Editing a nanobody against a viral exonuclease domain-containing protein

The target was an exonuclease domain-containing protein from a viral metagenome, with the sequence: MKVAPRNRIMFFDVETTGLLPHRNENITLQATTVHKFPHILQLSFILFNMVTKRVETHGDFYIKPPPGITVPKIVTEMTGITKELCDSKGVAIEQAMTAFYGAYMNCDTVVSHNLYFDKKMIEVEQFRHNELFALRCPGLLNMFNPVYDDLYKINNFCTMQASIDLCNIEVPRKDGKGTYKKFPKLEELYEHLFSAKPNNLHNSIVDTLVGLRCYLKVRHNIDITDCEFEYLMTSYL

The starting nanobody had the sequence: QVQLVESGGGLVQAGGSLRLSCAASGFTFSIVTMAWYRQAPGKEREWVAAILLAGDITKYADSVKGRFTISRDNAKNTVYLQMNSLKPEDTAVYYCYVYLGQQYWGQGTQVTVSA

The two are predicted to dock like this:
């Protein structure tokens, strides 16, 4: 199958009920283990056209959590997201995922800051809701599938991994023998690039806007000037 | 619960044929993408064939086009790889694959093609 370039990138971010299980626990995703994984509470994305240099579409979705799922107090303190907000303003997860899928299939590159986490959370929801997704829109189950990504020429990019050397934040080793470079937080990358501190982080639409700006500068040396982008930045920051 | 079990591997002379089977369980089979990969000794695992969207679309690596055919039987929850005109370079462990929020692999079945 021949696939023409789409010349678009999608930056996305999620807020969740908690952290992934620690990687050294080697927990395989199964019906018996899925309860150990968090739930997505907010999904945001921006589809950016690399030719026109414009935001083409964006999404910002709160998600109704399944019955019995609560929003921990620490998550509310960090993000402002409450169960009440998600119950009243949230959408069904397949609605948000369908919009996300539309942007996913229209881009050449899917981007996030700490892509391992955000990608894994999409994958957890694919597993958790696989029968519903299969019934409503089977394509939802193929996002991040390596077979599909290769066939449709969709690449992944992590601004966190790509910016380790750029940010060059050295931390002393615990044994006192030299230093190592830490993974930069989104705010650290942004401050490195623009000499300013972003406001209102830990809201996935804000993190997506900030991250998109960082991505375009780091990967493409583009200073975004699109009016839709500036409007969104002013509205949320 | 997600399980993939390959069978049908063996030793065959060049020019011969084999049919691999992969029995799947623990998920809704008819609507997911299934694939075959293979791994020769000392090499990276490589994609061979895929069957998309309940069997409507098949795709093949260039090295196997015209020789291999992937198919599925939704009533039996089984995907097949028919391998014809086998060559020594097809010698590998063949793995069944499904993606369902992560990658799942079968145990593999050995295919050995003698000159």

The site comprised helical target residues, including E123, F127, N130, P146, V147, Y148 and L151, and loop residues such as L29 and N145. Residues are numbered sequentially along each chain, not by an antibody scheme. All structures and binding outcomes were computed, and none was measured.

The first mutant combined Y99R, L100S and Y104L in CDR3. Y99 had hydrogen-bonded to target E123 and lain against F144 through P146, L100 had touched target F127 and N130, and Y104 had bonded to the backbone of target L29. Affinity was estimated to be far lower than that of the starting design. No reliable pose emerged, and the loss could not be assigned to one edit.

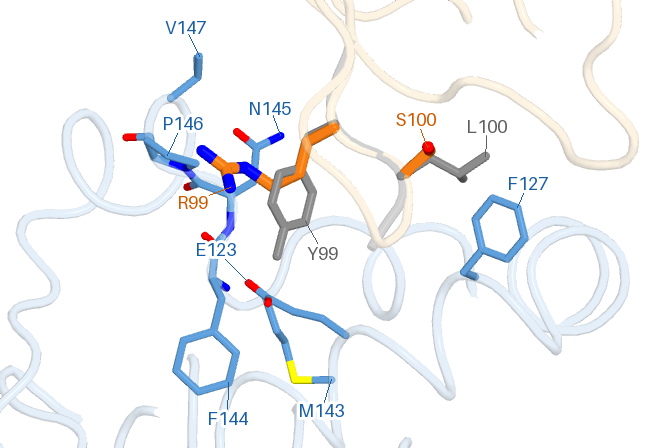
Y99R and L100S are overlaid on the earlier pose near target E123, F127 and F144, with old side chains gray, new ones orange and target residues blue. These views use one predicted model apiece and draw its polar contacts as dashes; the text counts only contacts that most of the models share.

L52N replaced a CDR2 leucine that rested on target Y148 and L151. This binder was predicted to underperform the starting design by a wide margin. It could not be placed with confidence, perhaps because this arrangement depended on the leucine's hydrophobic contact.

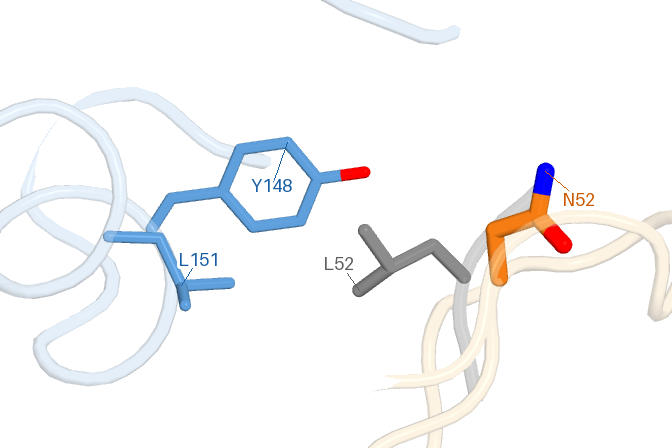
L52N is overlaid on the earlier pose beside target Y148 and L151.

The next mutant paired L52R, at the same leucine, with L53E, at a neighbor that only grazed target Y148. Predicted affinity fell sharply. The pose was uncertain, but two charged side chains plausibly suited this nonpolar patch poorly.

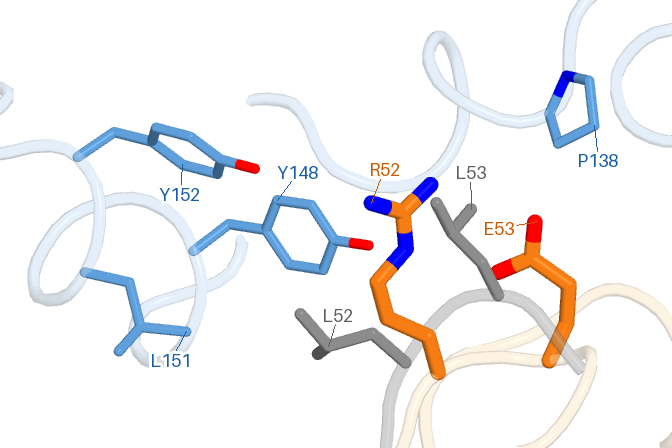
L52R and L53E are overlaid on the earlier pose near target Y148, L151 and Y152.

K59F, Y97K and G101Y were tried together. K59 had touched target L151, Y97 had contacted target V147 and hydrogen-bonded to N145, and G101 had lain lightly against target L29, E123, Q126 and F127. Estimated affinity was far below that of the starting design. No dependable pose was available to separate the three effects.

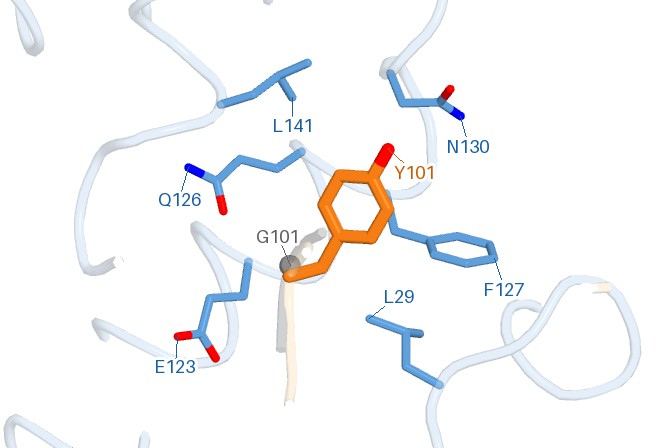
G101Y is shown among target L29, E123, Q126 and F127.

I31Y and L100F put aromatic rings in place of a CDR1 isoleucine on target A134 and the leucine on target F127 and N130. The binder bearing both was predicted to outperform the starting design and became the current lead. Y31 lay against target P138, with its backbone hydrogen-bonded to N142, while F100 covered target Q126, F127 and N130. Binder T33 also gained a backbone bond to N142, although Y97 lost its bond to target N145. The larger rings probably fitted the surface more fully, but neither edit was tested alone.

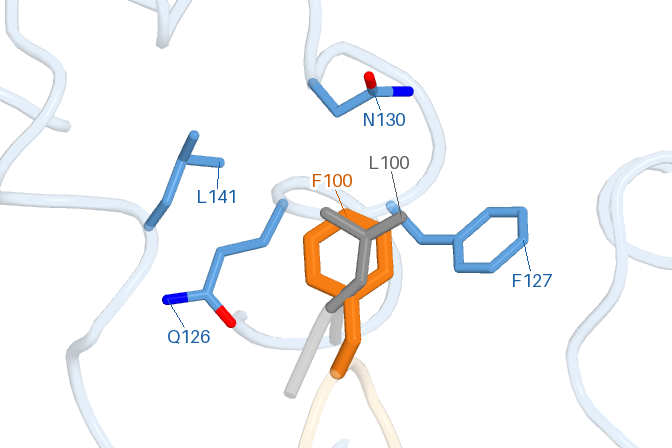
L100F is shown with target Q126, F127, N130 and L141.

Y31I and F100D then restored isoleucine in place of the ring on target P138 and put aspartate in place of the ring on Q126, F127 and N130. Predicted affinity dropped steeply, and no convincing pose remained. Since the starting design had accommodated I31, a charge beside target F127 was the likelier cause.

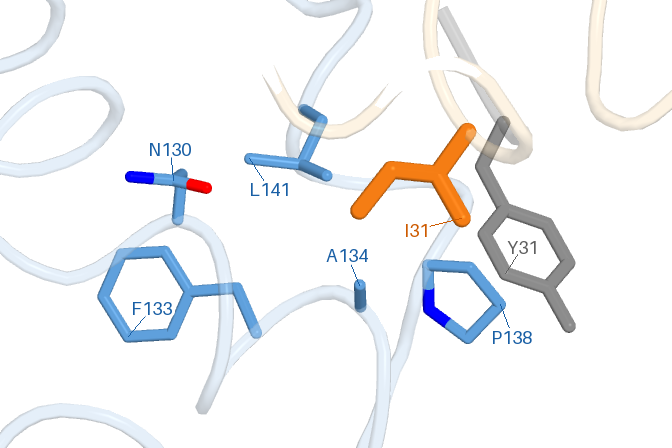
Y31I is overlaid on the earlier pose near target A134, P138 and L141.

F100T and Y104Q replaced that same phenylalanine and the tyrosine bonded to the backbone of target L29. Affinity was estimated to be much lower than that of the current lead. T100 only brushed target F127, Q104 made no lasting contact, and Y31 lost its bond to target N142. Both new side chains may have been too short to replace the rings.

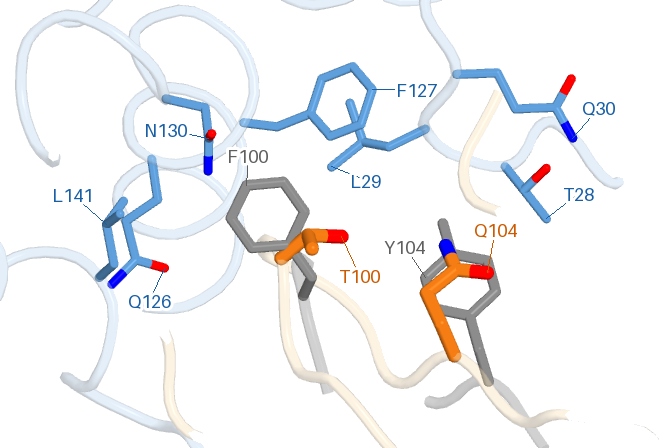
F100T and Y104Q are shown with target L29, Q126, F127 and N130.

L53P changed a CDR2 residue that had only skimmed target G139 and N142. This mutant outperformed the current lead in the prediction and replaced it. P53 itself scarcely reached N142. Elsewhere, binder I57 took over from K59 against target M1, Q102 met target T28, and Y37 left target V147. These contacts did not clearly explain the gain, though proline may have restrained the loop in a useful shape.

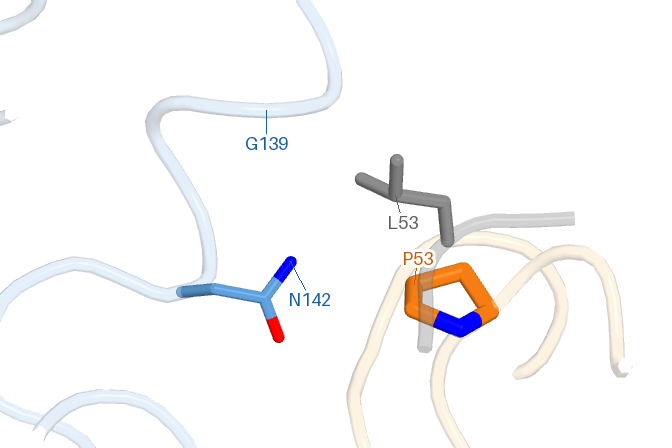
L53P is shown beside target G139 and N142.

L52I and Y97L altered a leucine that now touched target Y148, L151 and Y152, and a tyrosine on target V147. Predicted affinity went down. I52 kept Y148 and L151 but lost Y152, and L97 had no steady partner. Both replacements were hydrophobic, which suggested that shape and reach also mattered.

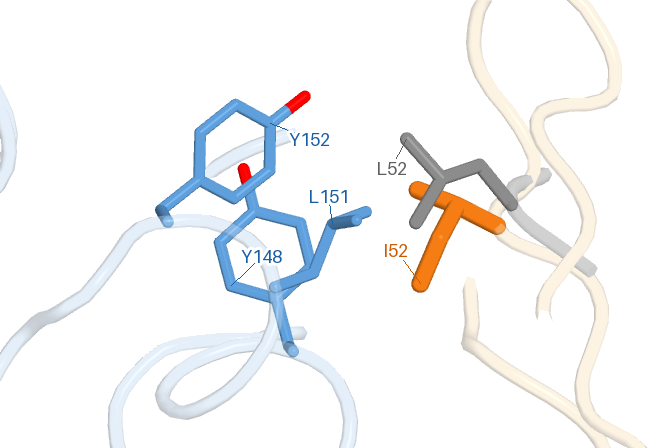
L52I is shown with target Y148, L151 and Y152.

G101L added a side chain to a glycine whose backbone, in the current lead, hydrogen-bonded to target K120. The mutant's estimated affinity was far lower than the lead's. No trustworthy pose was found, and the existing arrangement may have left little room for leucine.

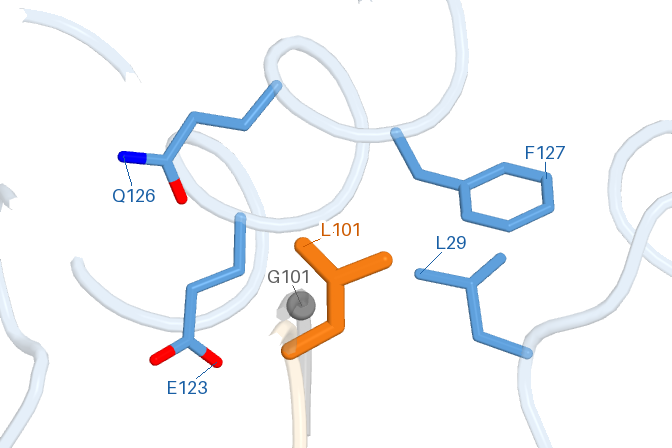
G101L is shown near target L29, E123, Q126 and F127.

L52N and G101L were next combined, replacing the leucine on target Y148, L151 and Y152 and the glycine bonded to K120. This binder was predicted to fall well short of the current lead. N52 touched and hydrogen-bonded to target Y152, and L101 lay against target E123, Q126 and F127. These contacts apparently did not offset the losses, which included those of binder Q1 and V2 with target Q30.

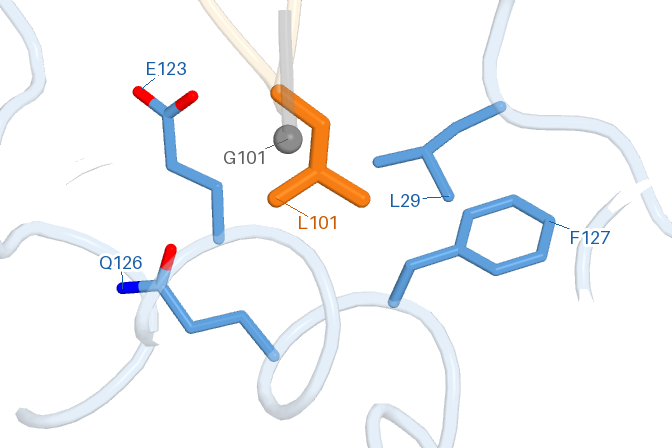
G101L in the double mutant is shown with target E123, Q126 and F127.

Another mutant of the same lead carried T33P, L52N and G101L. Besides replacing the same leucine and glycine, it removed a CDR1 threonine that touched target V147 and bonded to N142 through both backbone and side chain. Predicted affinity went up, and all three edits passed into the current lead. The pose shifted, setting P33 against target V147 and Y148 and L101 against target Q126, F127 and N130. N52 again bonded to target Y152, while binder A50 and I57 gained contact with target L151. Only T33P distinguished this mutant from the previous one, so proline made the difference in this background, probably by favoring a pose that suited the other two edits.

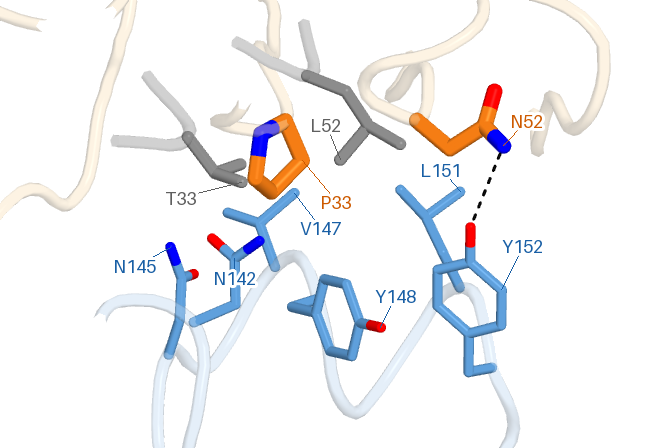
T33P and L52N are shown with target N142, V147, Y148 and Y152.

P33L exchanged the proline on target V147 and Y148 for a larger, more flexible residue. Affinity was estimated to lie far below that of the current lead. The binder could not be reliably positioned, which suggested that hydrophobicity alone was insufficient here.

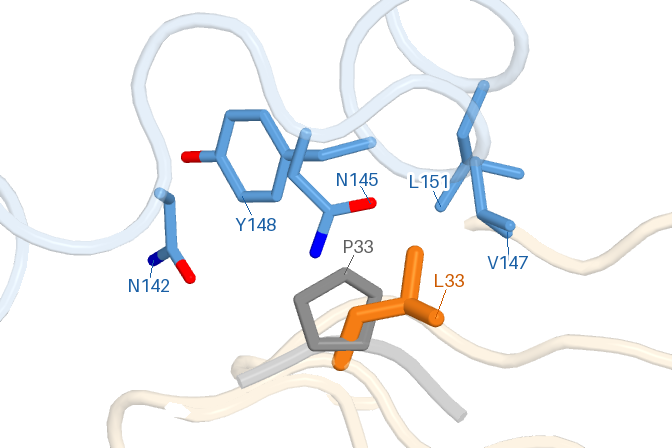
P33L is shown near target N142, V147 and Y148.

N52Y and P53T replaced the asparagine bonded to target Y152 and the proline that grazed N142 and Y152. The binder was predicted to underperform the current lead greatly, and its pose was unresolved. Extra bulk at 52, a looser loop at 53, or both could have been responsible.

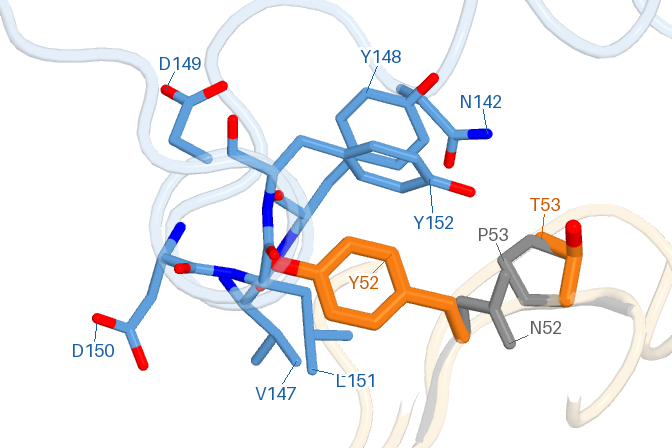
N52Y and P53T are overlaid on the earlier pose near target Y148, L151 and Y152.

P33S put a small polar residue in place of the proline on target V147 and Y148. Predicted affinity declined, though less than with leucine. S33 kept V147 but lost Y148, and binder Y31 lost its backbone bond to target N142. Serine seemed to fit the space without supplying proline's nonpolar surface or rigidity.

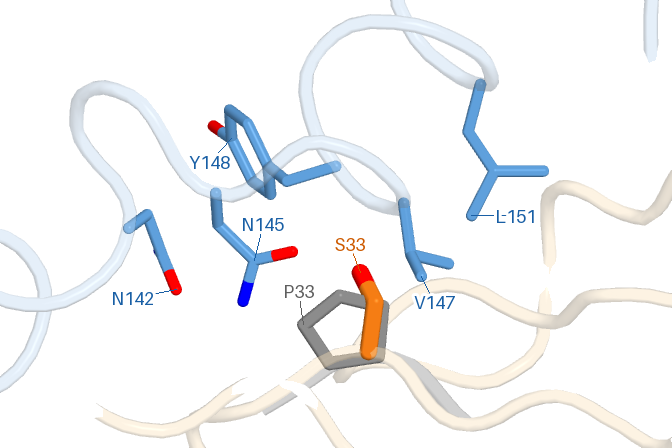
P33S is shown near target N142, V147 and Y148.

The best design carried I31Y, T33P, L52N, L53P, L100F and G101L, and was predicted to bind far better than the starting nanobody, with a confidently modelled interface. Its sequence was: QVQLVESGGGLVQAGGSLRLSCAASGFTFSYVPMAWYRQAPGKEREWVAAINPAGDITKYADSVKGRFTISRDNAKNTVYLQMNSLKPEDTAVYYCYVYFLQQYWGQGTQVTVSA

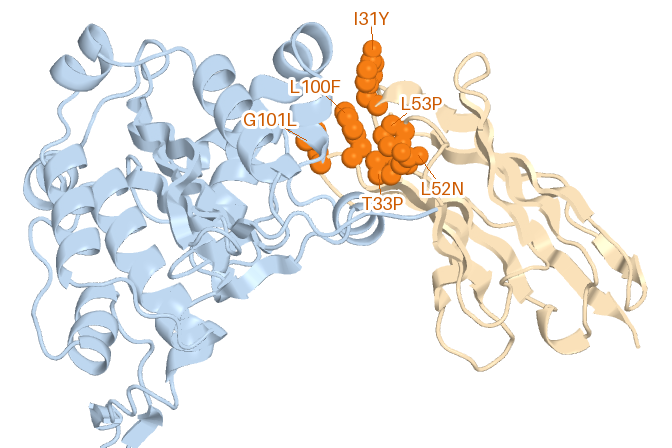
The whole final complex is shown with the target pale blue, the binder pale orange and the side chains that differ from the start as orange spheres.

Overall, the predictions favored a binder that covered two largely nonpolar patches. On the target stretch from N145 to Y152, they favored a compact proline at binder position 33 and a hydrogen-bonding asparagine at 52, with proline beside it at 53. Binder Y97 and Y99 also lay on this stretch, and K59 formed a salt bridge with target D150. On the patch around target F127, they favored leucine at binder position 101. Aromatic residues at 31 and 100 completed the interface, ending against target P138 and L141 respectively.

The predictions disfavored leucine or serine at 33, and combinations that put small polar or acidic residues at 100, placed charges at 52 and 53, or removed the CDR3 tyrosines. N52 and L101 were favored only together with P33, and without it they sharply lowered predicted affinity, whether singly or as a pair.